Nanobody replacements against ribosomal protein mS41

An arginine stands out at this site on the small ribosomal subunit protein mS41 from Kickxellaceae, offering a long stem for packing and a charged tip for hydrogen bonding. Around it lie aromatic and charged residues on helices and adjoining loops. All structures here were modeled, so every effect on binding is a prediction and none is a measurement.

Target sequence: MGQFDNPETFLKTIGRGCEKFAEKFKDWDHLFRVSSAAMKSDMGIGPKQRKWILMWTNKFRLGINPYLIQTSKKHTMKRSERLARAKRRRHD

Starting nanobody: EVQLVESGGGLVQPGGSLRLSCAASGRTSSIGSMAWFRQAPGQEREFVAGIFVGNGMTLYADSVRGRFTNSRDNSKNTLYLQMNSLRAEDTAVYYCAAQPYGPYFGRFDASSMDYWGQGTLVTVSS

The predicted pose of the binder on its target:
């Protein structure tokens, strides 16, 4: 709780692009009282981000702190290798 | 069931302080949040302050933020509201309310609260 007391820190930590909407939240209380409908109509937040925000605010109410969701490192080689392996299997 | 008993209301001058208490008893392990509401004559009950049992986080109505402090003593299942810098417009019956974990958990509208105390009157007058 002491680590999280503002929308910017919270939204940055939960990831999935939610941090770009931090300025739309008035304060900490607003983040925890806002409805999904208001996020959609008044703040223009998409359904993916609304669902993610609501899930994490609920988890936080239960005592589960957000953890940093690392941007997946671009292991371009690993991903490219998996895609290449999948293509080889289809041709084989 | 859960039972809530408020105490600490009374008459106080503007600028004064009061501390309200709400003792919870019964099946308190199911309680996910507790809150204070107030009702002035001719008005509907309004949210004042809330607290989540799971993390201790408190939320406040704009009208009381900075003047009121909500806190909870886990060992005694008691919710407190320290009211400072009281004003005439704070005059109301103050109610303690509790909400179990469930589909309405996290909502602090009066209709979402399952358990209510009897209320304690706070009068702020010269």
């Amino acid at each position: 709780m002491g680590q999280f007391d503002n929308p910017e820190t919270f939204l940055k930590t939960i990831g999935r692009g939610c941090e770009k909407f931090a300025e739309k939240f008035k304060d900490w209380d607003h983040l925890f009282r806002v409805s999904s409908a208001a996020m959609k109509s008044d703040m223009g937040i998409g359904p993916k981000q609304r669902k993610w925000i609501l899930m994490w605010t609920n988890k936080f109410r239960l005592g589960i702190n957000p953890y940093l969701i690392q941007t997946s490192k671009k292991h371009t080689m690993k991903r490219s290798e998996r895609l290449a392996r999948a293509k080889r299997r289809r041709h084989d | 069931e859960v039972q809530l008993v408020e105490s600490g209301g009374g008459l106080v001058q503007p600028g004064g302080s009061l501390r309200l208490s709400c003792a919870a008893s019964g099946r308190t392990s199911s309680i996910g949040s507790m809150a204070w509401f107030r009702q002035a004559p001719g008005q509907e009950r309004e949210f004042v302050a809330g607290i989540f049992v799971g993390n201790g986080m408190t939320l406040y109505a704009d009208s009381v933020r900075g003047r009121f402090t909500n806190s909870r003593d886990n060992s005694k299942n008691t919710l407190y509201l320290q009211m400072n810098s009281l004003r005439a417009e704070d005059t109301a019956v103050y109610y303690c309310a509790a909400q179990p974990y469930g589909p309405y958990f996290g909502r602090f509208d009066a209709s979402s609260m399952d358990y209510w105390g009897q209320g304690t009157l706070v009068t702020v007058s010269s």

Numbering runs sequentially along each chain, with no antibody scheme. At the start, that arginine, target Arg61, lay against binder Phe52 and Asn55 in CDR2 and Phe105 in CDR3. Binder Met57 and Leu59 covered a neighboring patch around target Phe32, while framework residues met target Lys26, Asp29 and Arg33. Each variant was made from, and compared with, the parent sequence, meaning the best design up to that point.

Variant 1. Binder Gly54 to Leu and Asn55 to Ile, both in CDR2, together ranked lower. Gly54 had only grazed target Arg61, Leu62 and Gly63, while Asn55 had packed on Arg61 and hydrogen-bonded to the backbone of target Phe60. The variant had no reliable pose. Added bulk or the loss of a polar side chain could be responsible, but the replacements were not separated.

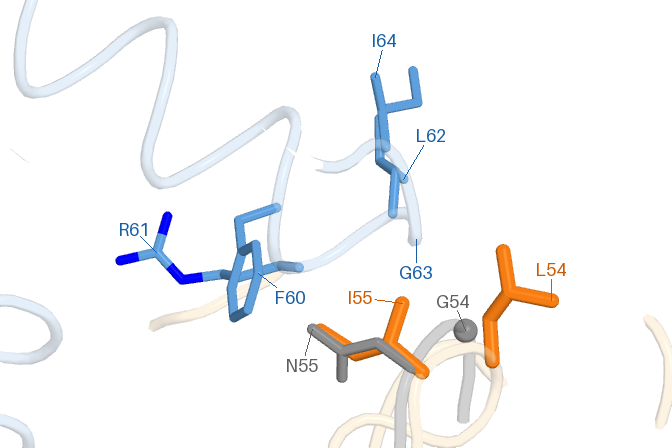
Gly54 to Leu and Asn55 to Ile, overlaid on the parent pose near target Phe60 to Ile64, with old side chains gray, new ones orange and target residues blue. Only one of the repeated predictions is pictured each time, with dashes for its possible hydrogen bonds; only those that persist from model to model count as bonds in the text.

Variant 2. Combining binder Phe52 to Met with Met57 to Leu in CDR2 was predicted to be harmful. The ring of Phe52 had rested on target Arg61, and Met57 had reached target Met1, Trp28, Phe32 and Phe60. No dependable complex emerged. Both positions stayed hydrophobic, which suggests that shape mattered at one or both.

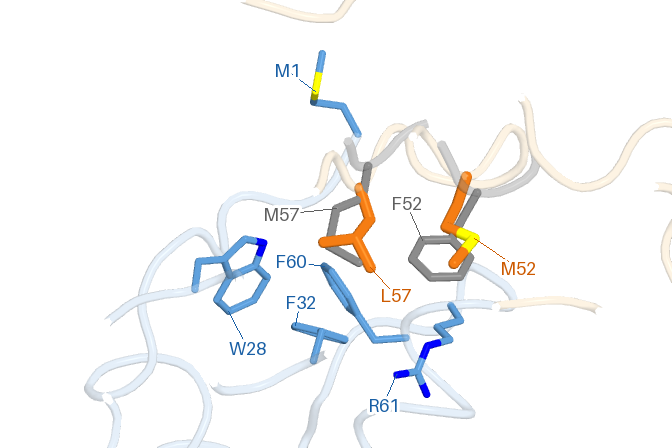
Phe52 to Met and Met57 to Leu, with target Met1, Trp28, Phe32, Phe60 and Arg61.

Variant 3. Binder Asn55 to Ser was predicted to be harmless, ranking about level with the parent sequence, which was retained. Serine still packed on target Arg61 and hydrogen-bonded to its backbone, where asparagine had bonded to that of target Phe60. A small, neutral polar group apparently could find a partner at either point.

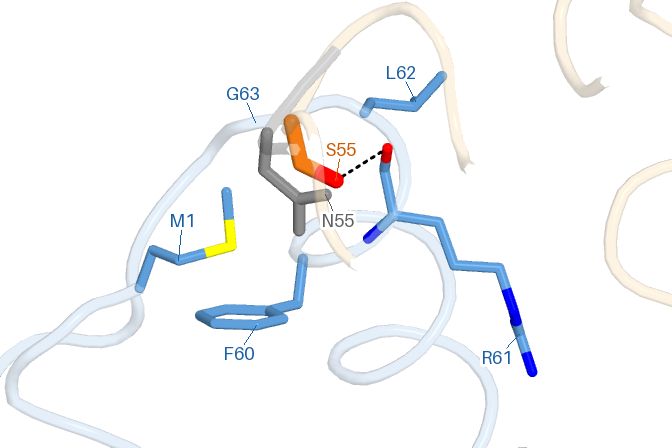
Asn55 to Ser beside target Met1 and Phe60 to Gly63.

Variant 4. With binder Phe52 to Tyr, the design ranked far higher and became the parent sequence. The ring still packed on target Arg61 and now also hydrogen-bonded to it. CDR3 gained contacts too: the backbone of binder Gly106 bonded to Arg61, and binder Arg107 packed on target Arg33 and bonded to its backbone. The added hydroxyl may have held the target arginine in a position that both loops could engage.

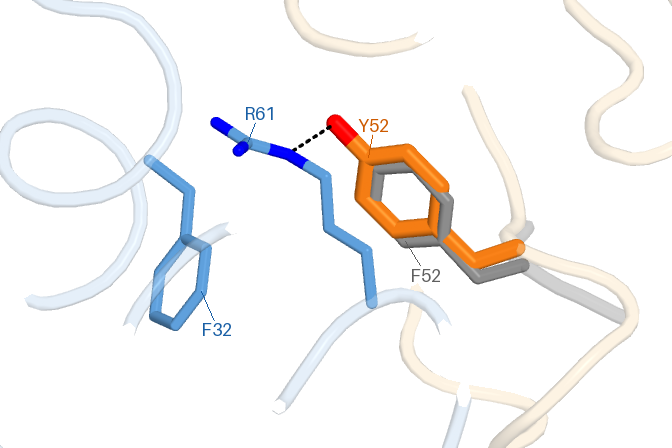
Phe52 to Tyr with target Phe32 and Arg61.

Variant 5. Binder Asn55 to Asp was predicted to be very harmful. Asparagine's bond to the backbone of target Phe60 and its packing on target Arg61 gave way to an uncertain pose. Aspartate is nearly the same size but charged, and cannot donate a hydrogen bond. It probably faced a backbone carbonyl poorly, despite the positive arginine nearby.

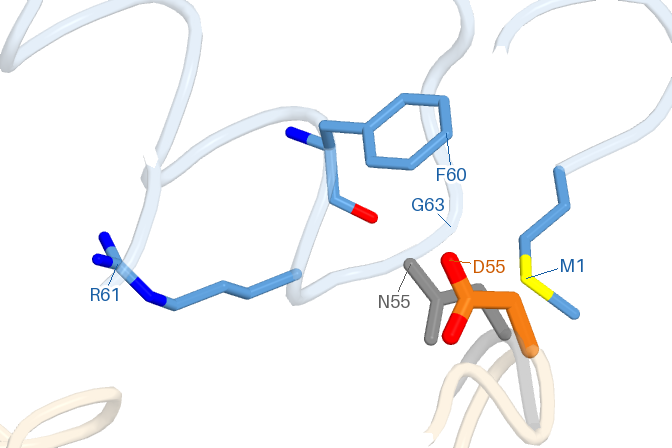
Asn55 to Asp, overlaid on the parent pose with target Met1, Phe60, Arg61 and Gly63.

Variant 6. A variant carrying binder Gly54 to Asp in CDR2 and Arg107 to Asp in CDR3 ranked far lower. Asp54 packed on target Leu62, which glycine had only brushed. Arg107 had lain along target Arg33, Val34 and Ser35 and bonded to the Arg33 backbone, whereas the short Asp107 merely grazed target Arg61. Binder Leu59 also lost its packing on Arg33. The lost reach is a plausible cause, although Asp54 may have contributed.

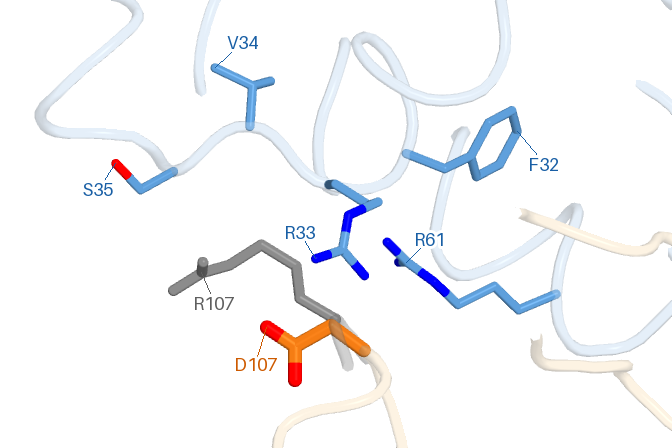
Arg107 to Asp with target Phe32 to Ser35 and Arg61.

Variant 7. Binder Asn55 to Leu ranked far below the parent sequence. Leucine has roughly the size of asparagine but no polar group to bond with the backbone of target Phe60, and the model found no convincing pose. Alongside the serine and aspartate results, this suggested a need for a neutral hydrogen-bond donor.

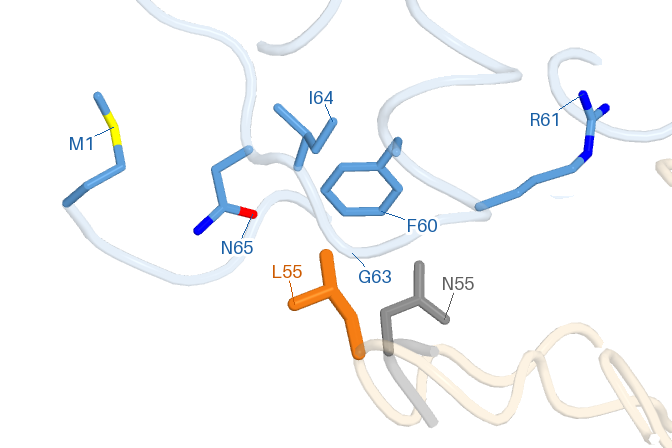
Asn55 to Leu with target Met1, Phe60, Arg61 and Gly63 to Asn65.

Variant 8. For binder Met57 to Phe, the predicted effect was strongly harmful. Methionine had fitted against target Trp28, Phe32 and Phe60, but with phenylalanine the complex could not be placed reliably. An aromatic patch might seem to invite another ring, yet this one probably needed a slender chain able to bend between its own rings.

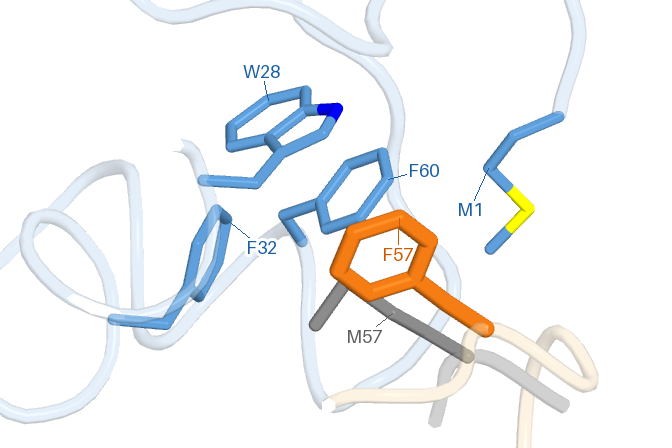
Met57 to Phe with target Met1, Trp28, Phe32 and Phe60.

Variant 9. Binder Phe105 to Gly and Arg107 to Tyr, both in CDR3, ranked much lower as a pair. Phe105 had covered target Arg61 and Leu62, and Arg107 had followed target Arg33 to Ser35. No trustworthy pose remained. Glycine removed a packing surface and tyrosine replaced a flexible charged chain with a ring, so either could have unsettled the loop.

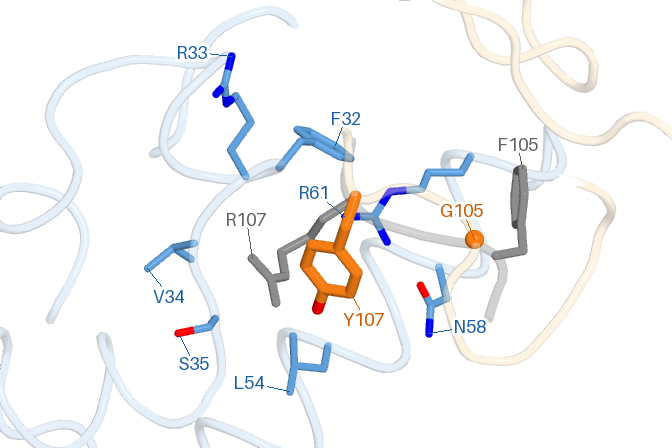
Phe105 to Gly and Arg107 to Tyr, with target Phe32 to Ser35, Leu54, Asn58 and Arg61.

Variant 10. Pairing binder Leu59 to Ile in CDR2 with Arg107 to Gln was predicted to be very harmful. Leu59 had packed on target Asp29, Phe32 and Arg33, next to the stretch held by Arg107. The variant's placement was uncertain. Isoleucine branches closer to the backbone and glutamine is shorter and uncharged, but their separate effects remained unknown.

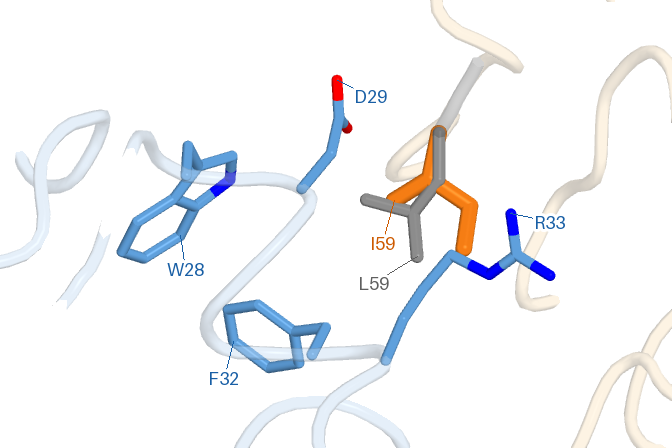
Leu59 to Ile with target Trp28, Asp29, Phe32 and Arg33.

Variant 11. Binder Tyr52 to Arg dropped the design far lower in rank. Tyrosine had both packed on and hydrogen-bonded to target Arg61, and no credible pose was found without it. The replacement removed the ring and probably brought two positive charges together.

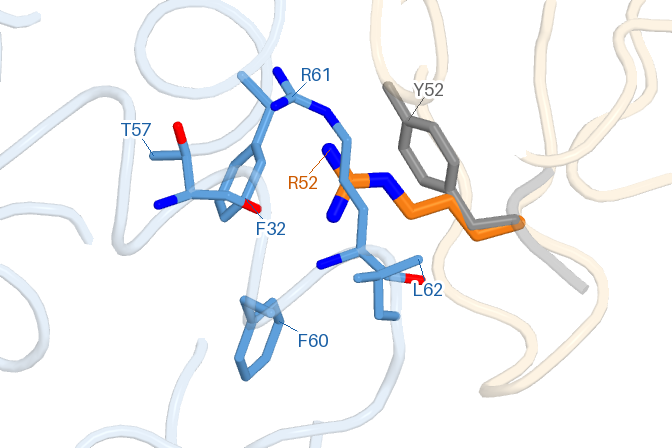
Tyr52 to Arg, overlaid on the parent pose with target Phe32, Thr57 and Phe60 to Leu62.

Variant 12. Binder Asn55 to Met with Thr58 to Val, both in CDR2, was predicted to be highly harmful. Asn55 had bonded to the backbone of target Phe60, while Thr58 had scarcely met target Asp29. The new pose was unreliable. The result matched the earlier nonpolar replacements at binder position 55, though an effect of valine could not be excluded.

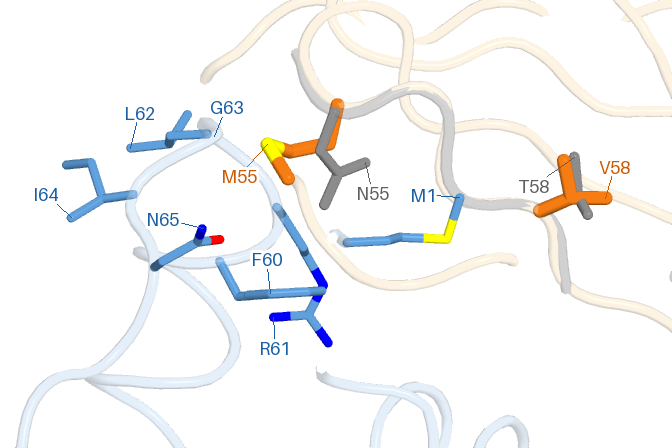
Asn55 to Met and Thr58 to Val, overlaid on the parent pose with target Met1 and Phe60 to Asn65.

Variant 13. On its own, binder Arg107 to Trp ranked lower. Tryptophan kept the packing on target Arg33 and reached target Leu54, but lost the bond to the Arg33 backbone and the contacts with target Val34 and Ser35. The new hydrophobic contact apparently did not make up for arginine's fit along that stretch.

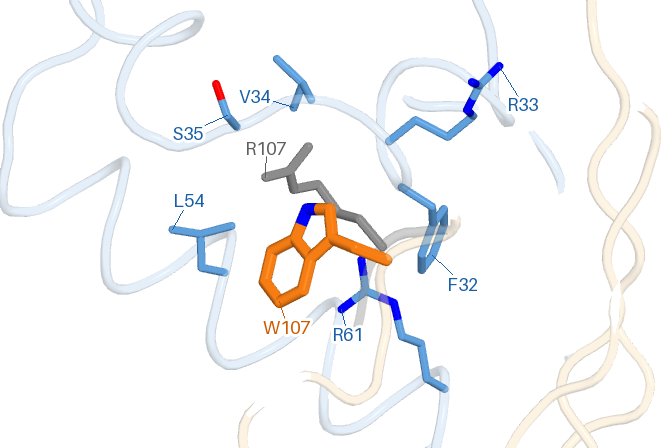
Arg107 to Trp with target Phe32 to Ser35, Leu54 and Arg61.

Variant 14. Binder Tyr101 to His and Ser111 to Asp, both in CDR3, were together predicted to be helpful and were carried forward. Tyr101 had packed on target Leu62, which histidine only skimmed, and position 111 had no lasting target contact before or after. Binder Arg107 lost its packing on target Val34 and its side-chain bond to the backbone of target Arg33. These contacts did not explain the gain, and neither replacement could be credited alone.

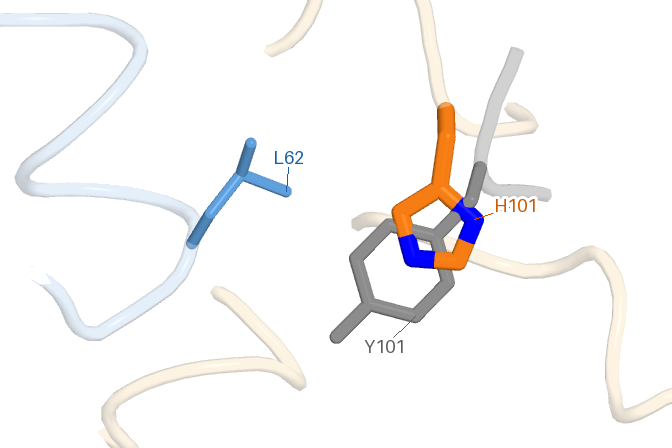
Tyr101 to His beside target Leu62.

Variant 15. The combination of binder Tyr52 to Phe and Arg107 to Asn ranked far lower. Phenylalanine kept the packing on target Arg61 but lost the hydrogen bond. Asn107 still packed on and hydrogen-bonded with target Arg33, though it no longer reached target Ser35. Either loss might have accounted for the drop.

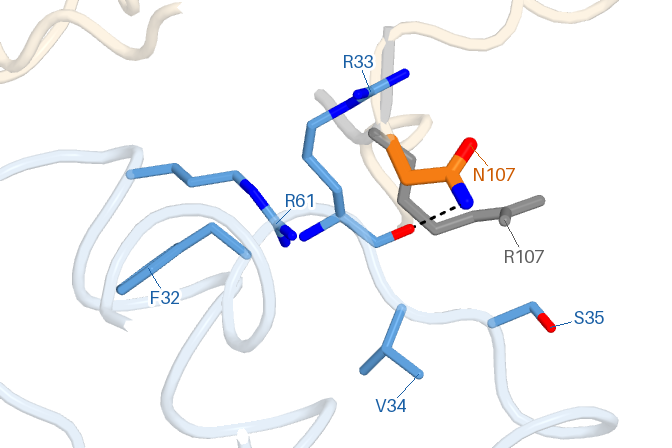
Arg107 to Asn with target Phe32 to Ser35 and Arg61.

Variant 16. Binder Tyr52 to Phe alone was predicted to be very harmful. Removing just the hydroxyl that bonded to target Arg61 left the complex without a dependable pose. This mirrored variant 4 and showed that the replacement was sufficient for a large drop even with binder Arg107 intact.

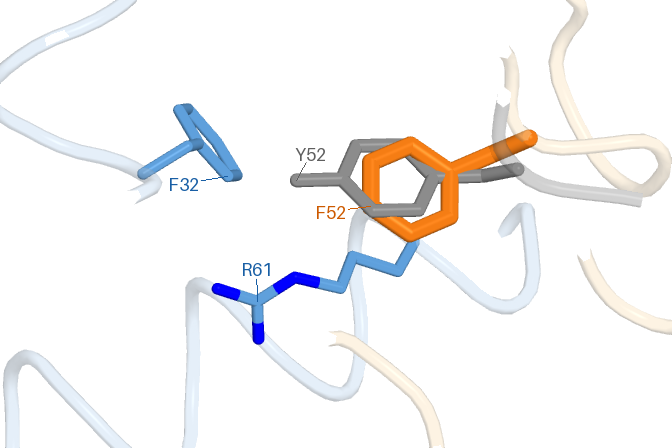
Tyr52 to Phe with target Phe32 and Arg61.

Variant 17. With binder Tyr104 to Gly and Phe108 to Gln in CDR3, the design ranked higher and became the parent sequence. Position 104 made no persistent target contact in either form. The backbone bonds from binder positions 107 and 108 to target Arg33 disappeared, leaving Gln108 with no steady partner. Elsewhere, binder Leu59 gained packing on target Phe32, and framework Arg65 gained packing on target Asp29 and a salt bridge to target Asp27. Removing the rings may have let the nanobody settle differently, but the benefit belonged to the pair.

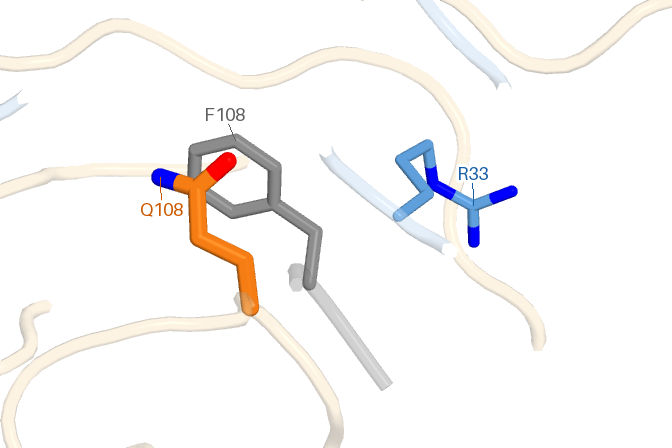
Phe108 to Gln near target Arg33.

Variant 18. Binder Tyr52 to Val with Phe105 to Leu ranked far lower. Both rings had packed on target Arg61, with Tyr52 also hydrogen-bonding to it, while Phe105 had covered target Leu62 and bonded through its backbone to target Asn58. The smaller aliphatic residues gave no convincing pose. Loss of the tyrosine could have been enough, so the cost of Leu105 remained unresolved.

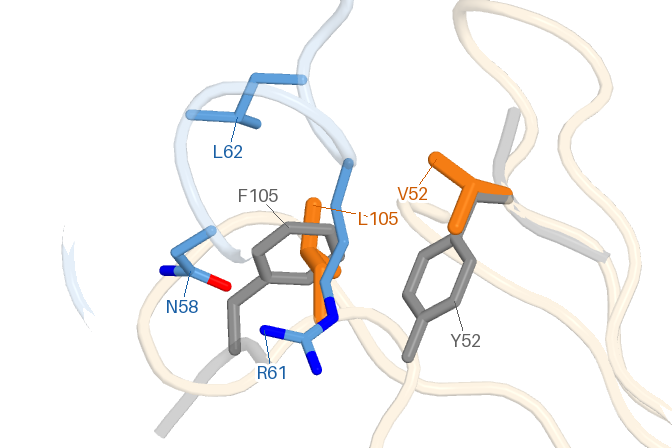
Tyr52 to Val and Phe105 to Leu, overlaid on the parent pose with target Asn58, Arg61 and Leu62.

The best design overall was variant 17, which ranked far higher than the start and had a confidently predicted interface. It carried Phe52 to Tyr, Tyr101 to His, Tyr104 to Gly, Phe108 to Gln and Ser111 to Asp.

Final nanobody: EVQLVESGGGLVQPGGSLRLSCAASGRTSSIGSMAWFRQAPGQEREFVAGIYVGNGMTLYADSVRGRFTNSRDNSKNTLYLQMNSLRAEDTAVYYCAAQPHGPGFGRQDADSMDYWGQGTLVTVSS

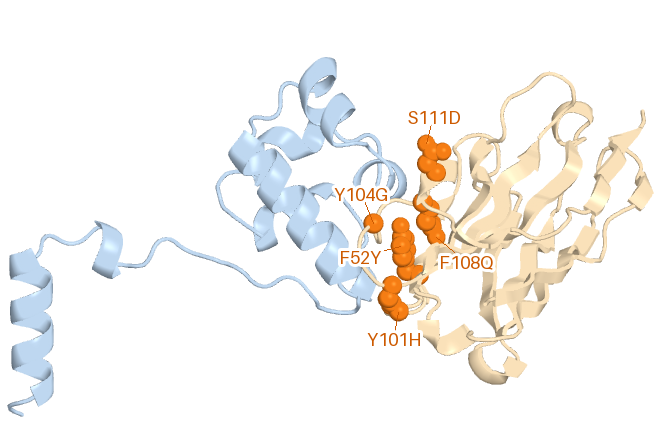
The whole final complex, with the target pale blue, the binder pale orange and side chains that differ from the start as orange spheres.

The predictions favored, above all, tyrosine at binder position 52, giving target Arg61 both a ring and a hydrogen-bonding hydroxyl. Binder Phe105 packed on the same arginine and on target Leu62, though it was never replaced alone. Binder position 55 favored a small, neutral donor, asparagine or serine, facing the target backbone. At position 57, flexible methionine suited the patch of target Trp28, Phe32 and Phe60, with binder Leu59 alongside. Arginine remained the preferred residue at binder position 107, and in the final model it lay along target Arg33 to Ser35 and bonded to the Arg33 backbone, although its contacts varied among models.

The framework contacts went untested: binder Phe47 on target Arg33, the backbone of binder Tyr60 to target Asp29, and salt bridges from binder Asp62 to target Lys26 and from binder Arg65 to target Asp27 and Asp29. Within the loops, the predictions argued against phenylalanine or arginine at binder position 52, acidic or nonpolar residues at 55, phenylalanine at 57 and tryptophan at 107. They left room for change at the more peripheral CDR3 positions 101, 104, 108 and 111, where paired replacements ranked higher without adding direct contacts of their own.